# A minibinder against [ribosomal protein bS18]-alanine N-acetyltransferase

The target, a gammaproteobacterial bS18 acetyltransferase: MIRAAQQSDLEAIMQVEQAAHSHPWAASIMQRYLEKPDVCWVLEYQQRVVAHAVVSVIADQAELLTIAVHPDYQGQGFGKQMAQQVIAVANAASAEQLFLEVRESNASAIALYELLGFCETGRRRNYYPTSGGREDALLFALPLL

The starting 88-residue minibinder: QLREIRREIREELMELYERFKDDPNRGEDDDDEEFIELLRRFLRNGNVDDLRRLIRKAERDMGFPVAPILRAIKRRVLREDPDFFEER

Here is the predicted structure of the unmutated complex.
């Protein structure tokens, strides 16, 4: 179900990204991360890519850079499964911790991260664009063992 | 040994540089601009003095995700050369 992404997944990943995010990554950016081993991950459901995540590890510090579930498949636990896979990837890389940013308005994602043991560590003012302006990002960290 | 640690650090910092370039939400911030310029300089020339400046800038002025990354690099550097930041 969840597997490492390949270059051939780029089109499917971008369809999810564009459907799920109001301000999606450019395809060229996603393509660069797909070139790196064990960085991009997809969830297949009924032979479709319905979710993806990008996790980067630099100097033993892991970061969840983006995560998306296609809107038609949300509310079915796929976001949790992807987040759990990201944690597993960070652990396999022996990362000291896993960081992420999340829109302050994204209550369901915040609740999920808190359930998984993430703690809020800060805030970036006006980090994310919105239709009418900008909103803050909340910064979360999960210590790993 | 020392060459291998420097090579690993350059690779890690190149990845951090790409992270900055690829962040669609990055705004204009004087600290970010200064850090990117120091980072670009170090990546171009490999100068140890520029690495010192980069680590010091990160500790002084930068936050997530730069600060924890550079802190981890600093620990690794100090393990190999405890006097790395003691200049003349």
């Amino acid at each position: 179900m969840i597997r490492a992404a390949q270059q051939s997944d780029l089109e499917a990943i971008m369809q999810v990204e564009q459907a799920a995010h109001s301000h999606p990554w450019a395809a060229s950016i996603m393509q660069r991360y797909l070139e790196k081993p064990d960085v991009c991950w997809v969830l297949e459901y009924q032979q479709r890519v319905v979710a993806h995540a990008v996790v980067s590890v630099i100097a033993d510090q892991a970061e969840l850079l983006t995560i998306a579930v296609h809107p038609d498949y949300q509310g079915q636990g796929f976001g949790k499964q992807m987040a759990q896979q990201v944690i597993a990837v960070a652990n396999a890389a022996s990362a000291e911790q896993l960081f992420l940013e999340v829109r302050e308005s994204n209550a369901s994602a915040i609740a999920l991260y808190e359930l998984l043991g993430f703690c809020e560590t800060g805030r970036r003012r006006n980090y994310y664009p919105t239709s009418g302006g900008r909103e803050d990002a909340l910064l979360f960290a999960l210590p790993l063992l | 040994q020392l060459r291998e640690i420097r090579r690993e650090i350059r690779e890690e910092l190149m990845e951090l540089y790409e992270r900055f370039k690829d962040d669609p939400n990055r705004g204009e911030d004087d600290d970010d601009e200064e850090f990117i310029e120091l980072l670009r300089r170090f990546l171009r020339n490999g100068n140890v003095d520029d690495l010192r400046r980069l680590i010091r800038k990160a500790e002084r002025d930068m936050g997530f995700p730069v600060a924890p990354i550079l802190r981890a690099i600093k620990r690794r550097v100090l393990r190999e050369d405890p006097d790395f930041f003691e200049e003349r």

The site included the target's strand residues Ile58, Gln61, Glu63, Phe99 and Glu101, helical residues Ile29, Arg32 and Tyr33, and a loop bearing Tyr127. The binder met it with its first and fourth helices and adjoining loops. All structures and binding outcomes here were computed, and none was measured in an assay.

Each mutant was built on, and compared with, the incumbent, the best design up to that point. Mutations always refer to the binder.

## Asp23→Gly, Pro65→Phe and Arg76→His

The predicted effect of these mutations was a far looser hold on the target. The binder adopted another pose, in which Gly23 and Phe65 had no steady partners and His76 only grazed the target's Tyr127. Asp23's hydrogen bond to that tyrosine and Pro65's packing against target Glu63 were gone, though no single mutation could be blamed.

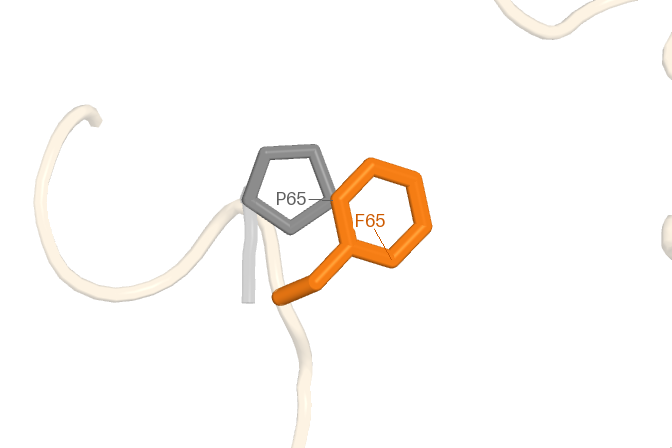
Pro65→Phe, with the old binder laid onto the new pose; close-ups show old side chains in gray, new ones in orange and target residues (none near enough here) in blue. Here and below, any dashes link polar atoms that lie close in one sampled model; a bond that most other predictions lack is treated as absent in the text.

## Glu15→Leu and Glu18→Pro

Predicted binding went down sharply with this pair. Leu15 packed against the target's Tyr33, Lys36 and Ile58 but could not keep the salt bridge to Lys36. Pro18 touched target Arg32, yet a proline, lacking an amide hydrogen, may have distorted the first helix. The pose shifted, and binder Asp22 lost its salt bridge to Arg32.

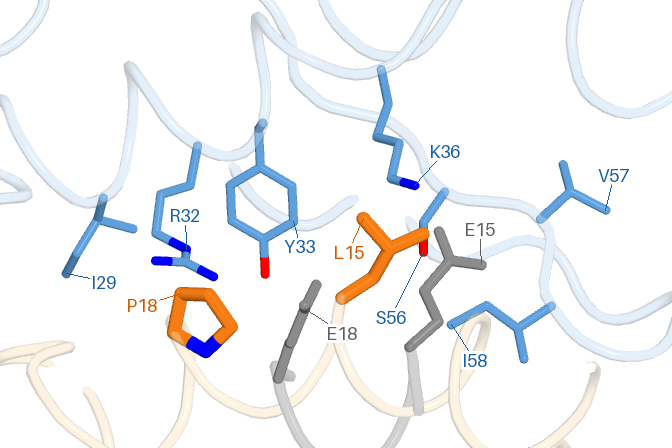
Glu15→Leu and Glu18→Pro near target Arg32, Tyr33, Lys36 and Ile58.

## Asn25→Ser and Ile69→Ser

All told, this mutant was predicted to bind far more weakly. It could not be placed on the target with confidence. Asn25 had rested against the target's Tyr127 and Tyr128, and Ile69 against its Ile58 and Gln61, so two small polar serines may have removed support from both patches.

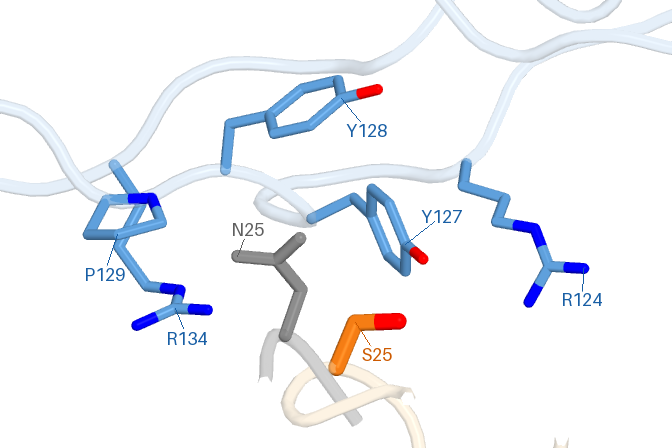
Asn25→Ser, laid onto the earlier pose, near target Tyr127, Tyr128 and Pro129.

## Asp23→Arg

With Asp23→Arg in place, predicted binding rose, and the mutant became the incumbent. The loop residue exchanged its hydrogen bond to target Tyr127 for salt bridges to target Glu63 and Glu101. A long, positive side chain plausibly suited this acidic pair better than a short, negative one. Binder Arg19 gave up Glu101 and gained contacts with target Ser56 and Ile58.

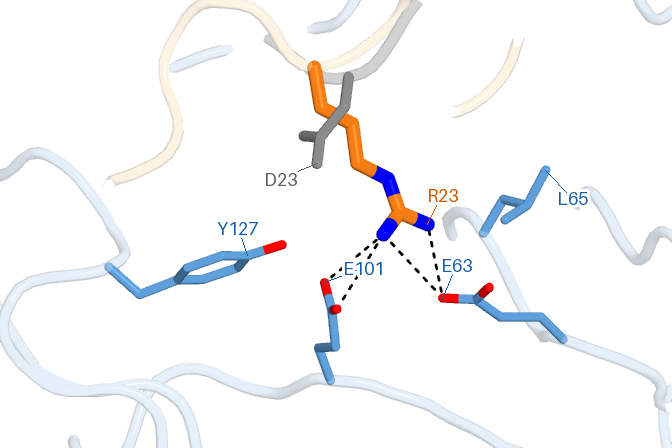
Asp23→Arg with target Glu63, Glu101 and Tyr127.

## Ile69→Val

Ile69→Val loosened the modelled hold. Valine, one carbon smaller, still packed on the target's Ile58 and Gln61 and added Phe99, so its own contacts did not explain the decline. Farther away, binder Asn25 and Gly27 lost hydrogen bonds to target Arg134 and Tyr127, respectively.

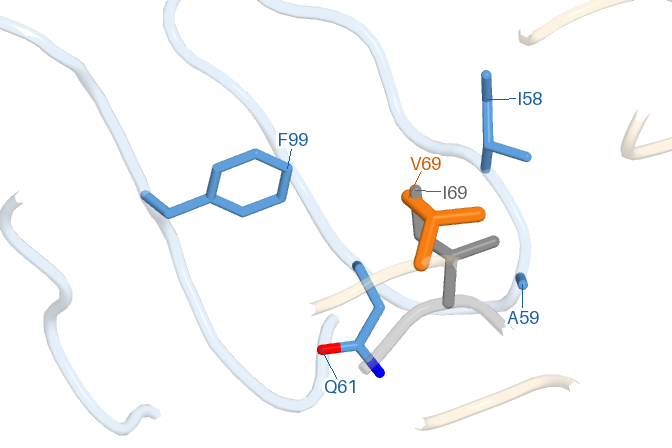
Ile69→Val with target Ile58, Gln61 and Phe99.

## Asp22→Tyr and Pro68→Gln

Computed binding went down for this pair. Tyr22 packed on the target's Ile29 and Arg32 but lost the aspartate's salt bridge to Arg32 and hydrogen bond to Tyr33. Gln68 made only glancing contacts, where proline had sat against target Gln61 and Phe99. Either loss could have mattered.

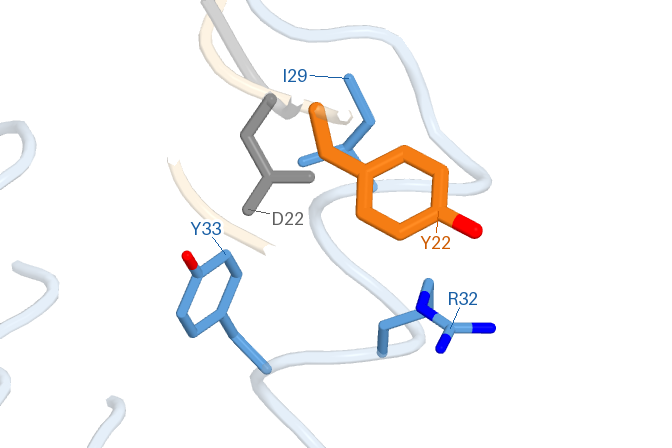
Asp22→Tyr with target Ile29, Arg32 and Tyr33.

## Gly27→Val

The Gly27→Val mutant was predicted to bind about as well as the incumbent, which stayed. Valine kept the backbone hydrogen bond to target Tyr127 and added packing against target Asn126 and Arg134. The loop apparently had room for a side chain but gained little from it.

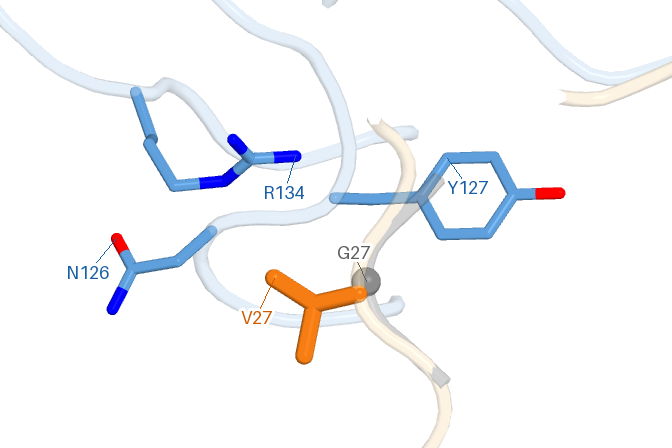
Gly27→Val with target Asn126, Tyr127 and Arg134.

## Arg19→Leu and Phe64→Ile

With these mutations in place, predicted binding fell. Leu19 still packed on the target's Leu65 but lost the salt bridge to Glu63 and the hydrogen bond to Ser56. Ile64 lost the ring's contacts with target Phe99 and Thr121. Removing a positive charge beside an acidic patch was a plausible cause, though it was not tested alone.

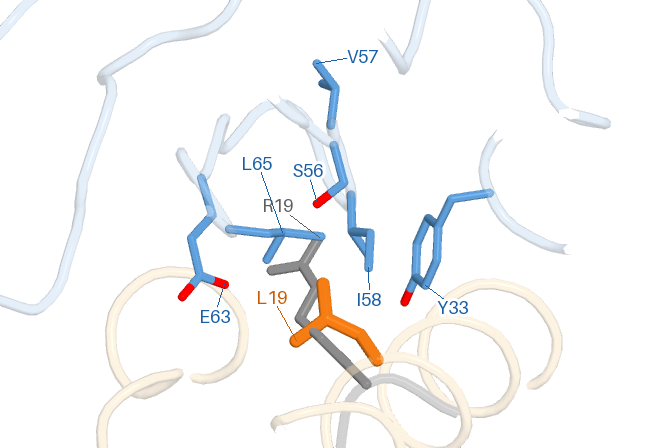
Arg19→Leu with target Ser56, Ile58, Glu63 and Leu65.

## Glu15→Val

Glu15→Val made the predicted hold far looser. Valine kept the packing on target Ile58 but lost the polar links to target Lys36 and Ser56, while binder Glu12 and Arg19 slipped off Ile58. Besides removing a charge, the β-branched side chain may have fitted poorly in this helix.

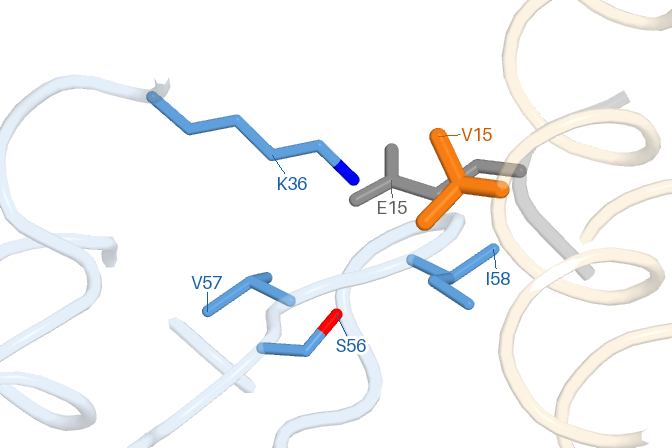
Glu15→Val with target Lys36, Ser56 and Ile58.

## Arg23→Glu and Arg75→Met

Modelled binding went down steeply for this pair. Glu23 found no steady partner, probably repelled by the target's Glu63 and Glu101, which arginine had bridged. Arg75's salt bridge to target Glu96 also vanished, and the binder took a different pose with Met75 against target Glu63, Leu100 and Glu101.

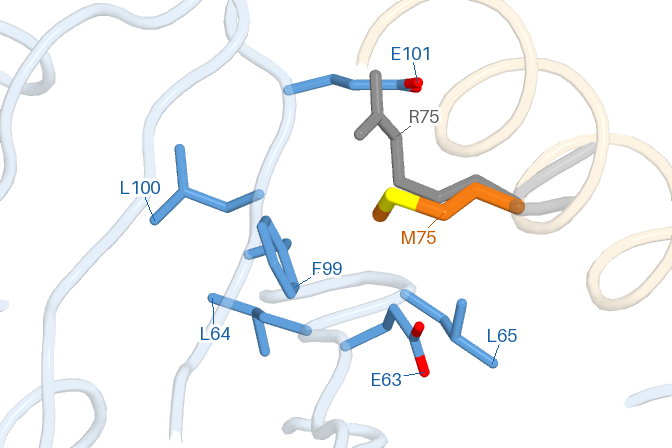
Arg75→Met, with the old binder laid onto the new pose, near target Glu63, Leu100 and Glu101.

## Ala72→Tyr

Overall, the Ala72→Tyr mutant was expected to bind more weakly. Tyrosine kept the contact with target Ala59 and added packing and a hydrogen bond to target Asp60, while binder Phe64 lost target Thr121. The bulky ring may have nudged the fourth helix, but the contacts gave no clear explanation.

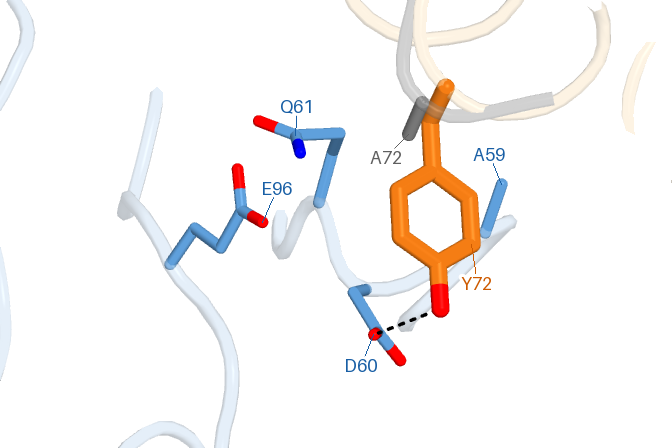
Ala72→Tyr with target Ala59 and Asp60.

## Leu16→Gln

With Leu16→Gln in place, predicted binding fell sharply. Leucine had packed on the target's Ile58, whereas glutamine made no steady contact and the pose changed. This lone polar substitution suggested that a hydrophobic side chain here helped seat the first helix.

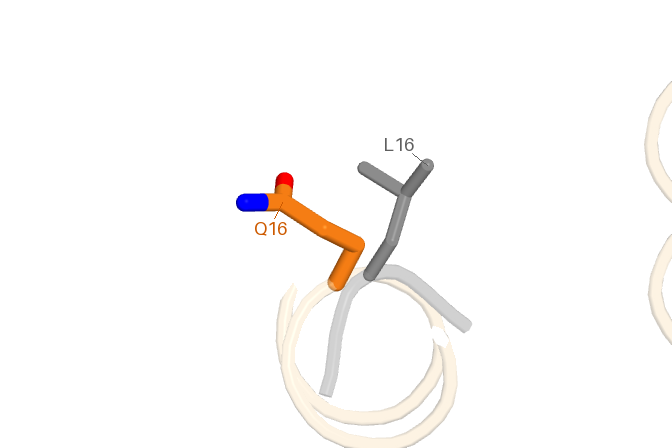
Leu16→Gln, with the old binder laid onto the new pose and no target residue close enough to draw.

## Asn25→Gln, Arg26→Lys and Pro65→Leu

These mutations left the computed hold about the same, and the incumbent stayed. Gln25 picked up the target's Tyr127 and Tyr128, which position 26 released on becoming lysine. The new leucine moved from target Phe99 to Glu101, Arg124 and Tyr127. Gains and losses seemed to cancel.

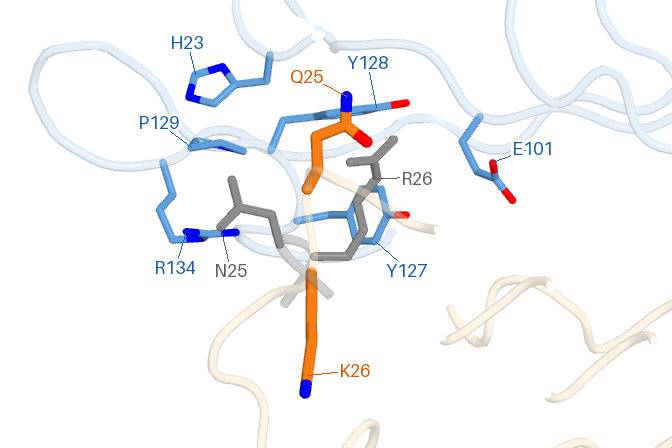
Asn25→Gln and Arg26→Lys near target Tyr127, Tyr128, Pro129 and Arg134.

## Phe64→Gly and Pro68→Ala

Predicted binding went up with this pair, which became the incumbent. Gly64 merely brushed the target's Phe99, while Ala68 preserved the packing on Gln61 and Phe99, and binder Pro65 gained target Glu63. Several loop contacts were lost, so contacts alone did not explain the gain. Alanine may have steadied the fourth helix, or glycine eased the turn into it.

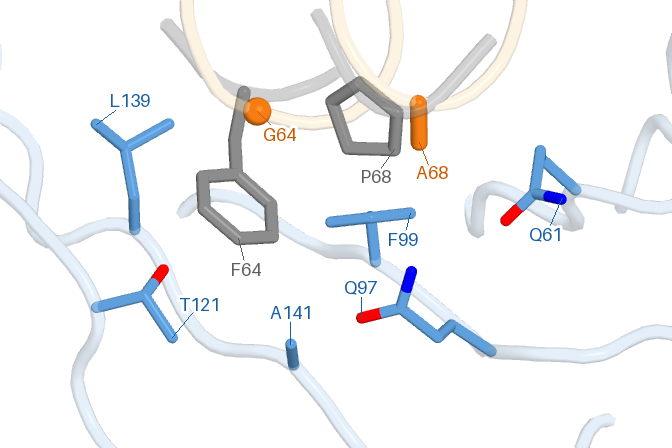
Phe64→Gly and Pro68→Ala near target Gln61, Phe99 and Thr121.

## Arg23→Ile, Asn25→Asp and Arg76→Ser

Taken together, these mutations were predicted to weaken binding. The pose changed, leaving Ile23 and Asp25 without steady partners and Ser76 hydrogen-bonded to target Arg124. Since the old residues at 25 and 76 had made only slight contact, losing Arg23's salt bridges to target Glu63 and Glu101 was the likeliest cause.

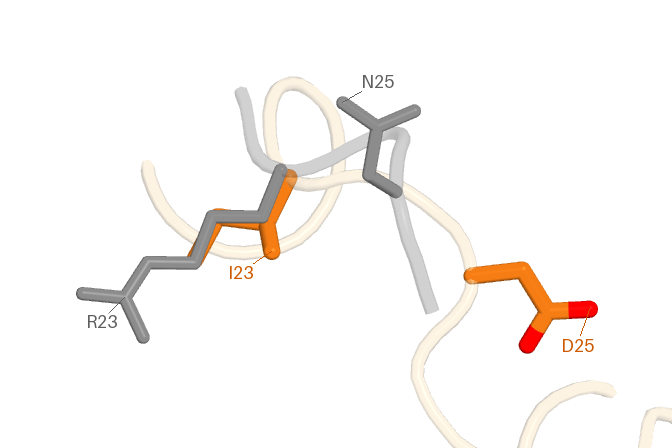
Arg23→Ile and Asn25→Asp, with the old binder laid onto the new pose and no target residue close enough to draw.

## Gly27→Asn

With Gly27→Asn in place, predicted binding stayed roughly level, and the incumbent was kept. Asparagine hydrogen-bonded to the backbone of target Asn126 and packed on Tyr127 and Arg134, all of which glycine had only skimmed. As with valine, extra contacts here brought no clear benefit.

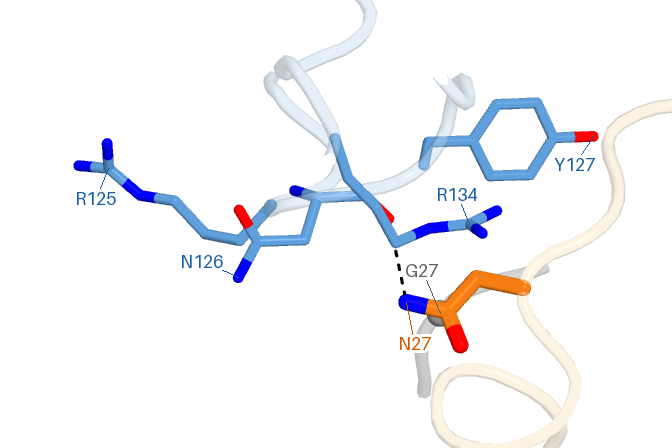
Gly27→Asn with target Asn126, Tyr127 and Arg134.

## Glu15→Ala, Gly27→Val and Glu28→Tyr

The predicted effect of these mutations was a tighter hold, and all were kept. Val27 formed a backbone hydrogen bond with target Tyr127 and packed on Tyr127, Pro129 and Arg134. Tyr28 also packed on Tyr127, where glutamate had made no steady contact. Ala15 retained only target Ile58, and binder Arg19 regained target Glu101.

The salt bridge from position 15 to target Lys36 was thus dispensable in this setting, perhaps because alanine suits a helix better than valine. Val27 alone had been neutral in an earlier background, but no single mutation could be credited.

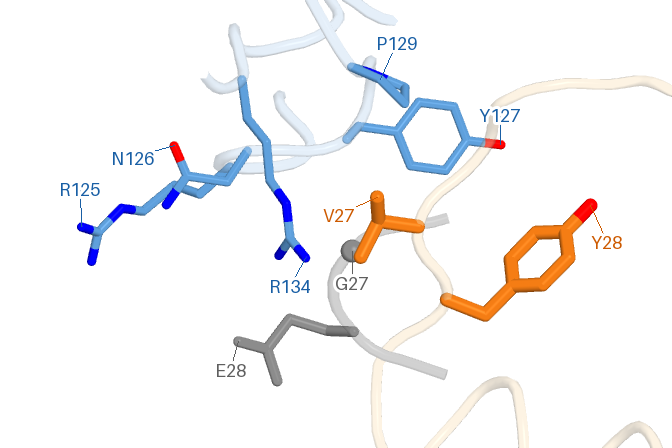
Gly27→Val and Glu28→Tyr with target Tyr127, Pro129 and Arg134.

## The resulting design

The last mutant was the best overall: QLREIRREIREELMALYERFKDRPNRVYDDDDEEFIELLRRFLRNGNVDDLRRLIRKAERDMGGPVAAILRAIKRRVLREDPDFFEER

It carried Glu15→Ala, Asp23→Arg, Gly27→Val, Glu28→Tyr, Phe64→Gly and Pro68→Ala. It was predicted to bind far better than the starting design, with a confidently modelled interface.

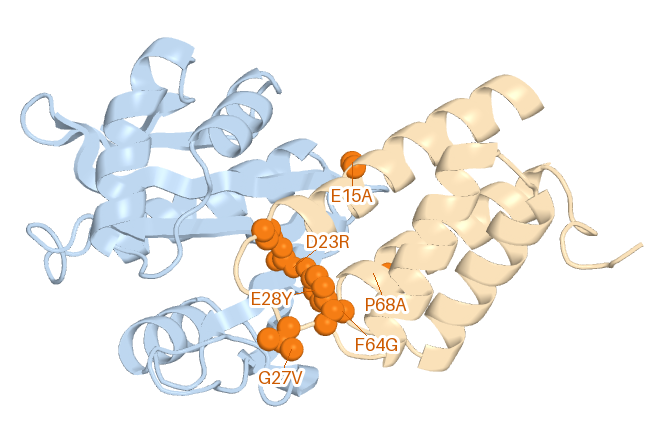
The final complex, with the target pale blue, the binder pale orange and side chains that differ from the start as orange spheres.

## What this target wants from a binder

The predictions favored positive charge facing the target's Glu63 and Glu101, supplied by binder Arg19 and Arg23. The evidence was clearest at position 23, where arginine alone brought a gain. The best design also paired binder Glu18 and Asp22 with target Arg32, and binder Arg75 with target Glu96, although these bridges were not tested singly.

Around target Ile58, the predictions favored hydrophobic leucine at binder position 16 and isoleucine at 69. Small residues at 64 and 68 did well together beside target Phe99, as did Val27 and Tyr28 against target Tyr127 when accompanied by Ala15.

They disfavored valine at 15 or 69, glutamine at 16 and tyrosine at 72, along with every combination that removed Arg19 or Arg23 and the one that put proline into the first helix. Added contacts alone did not reliably improve predicted binding, while every mutant that changed the pose fared worse.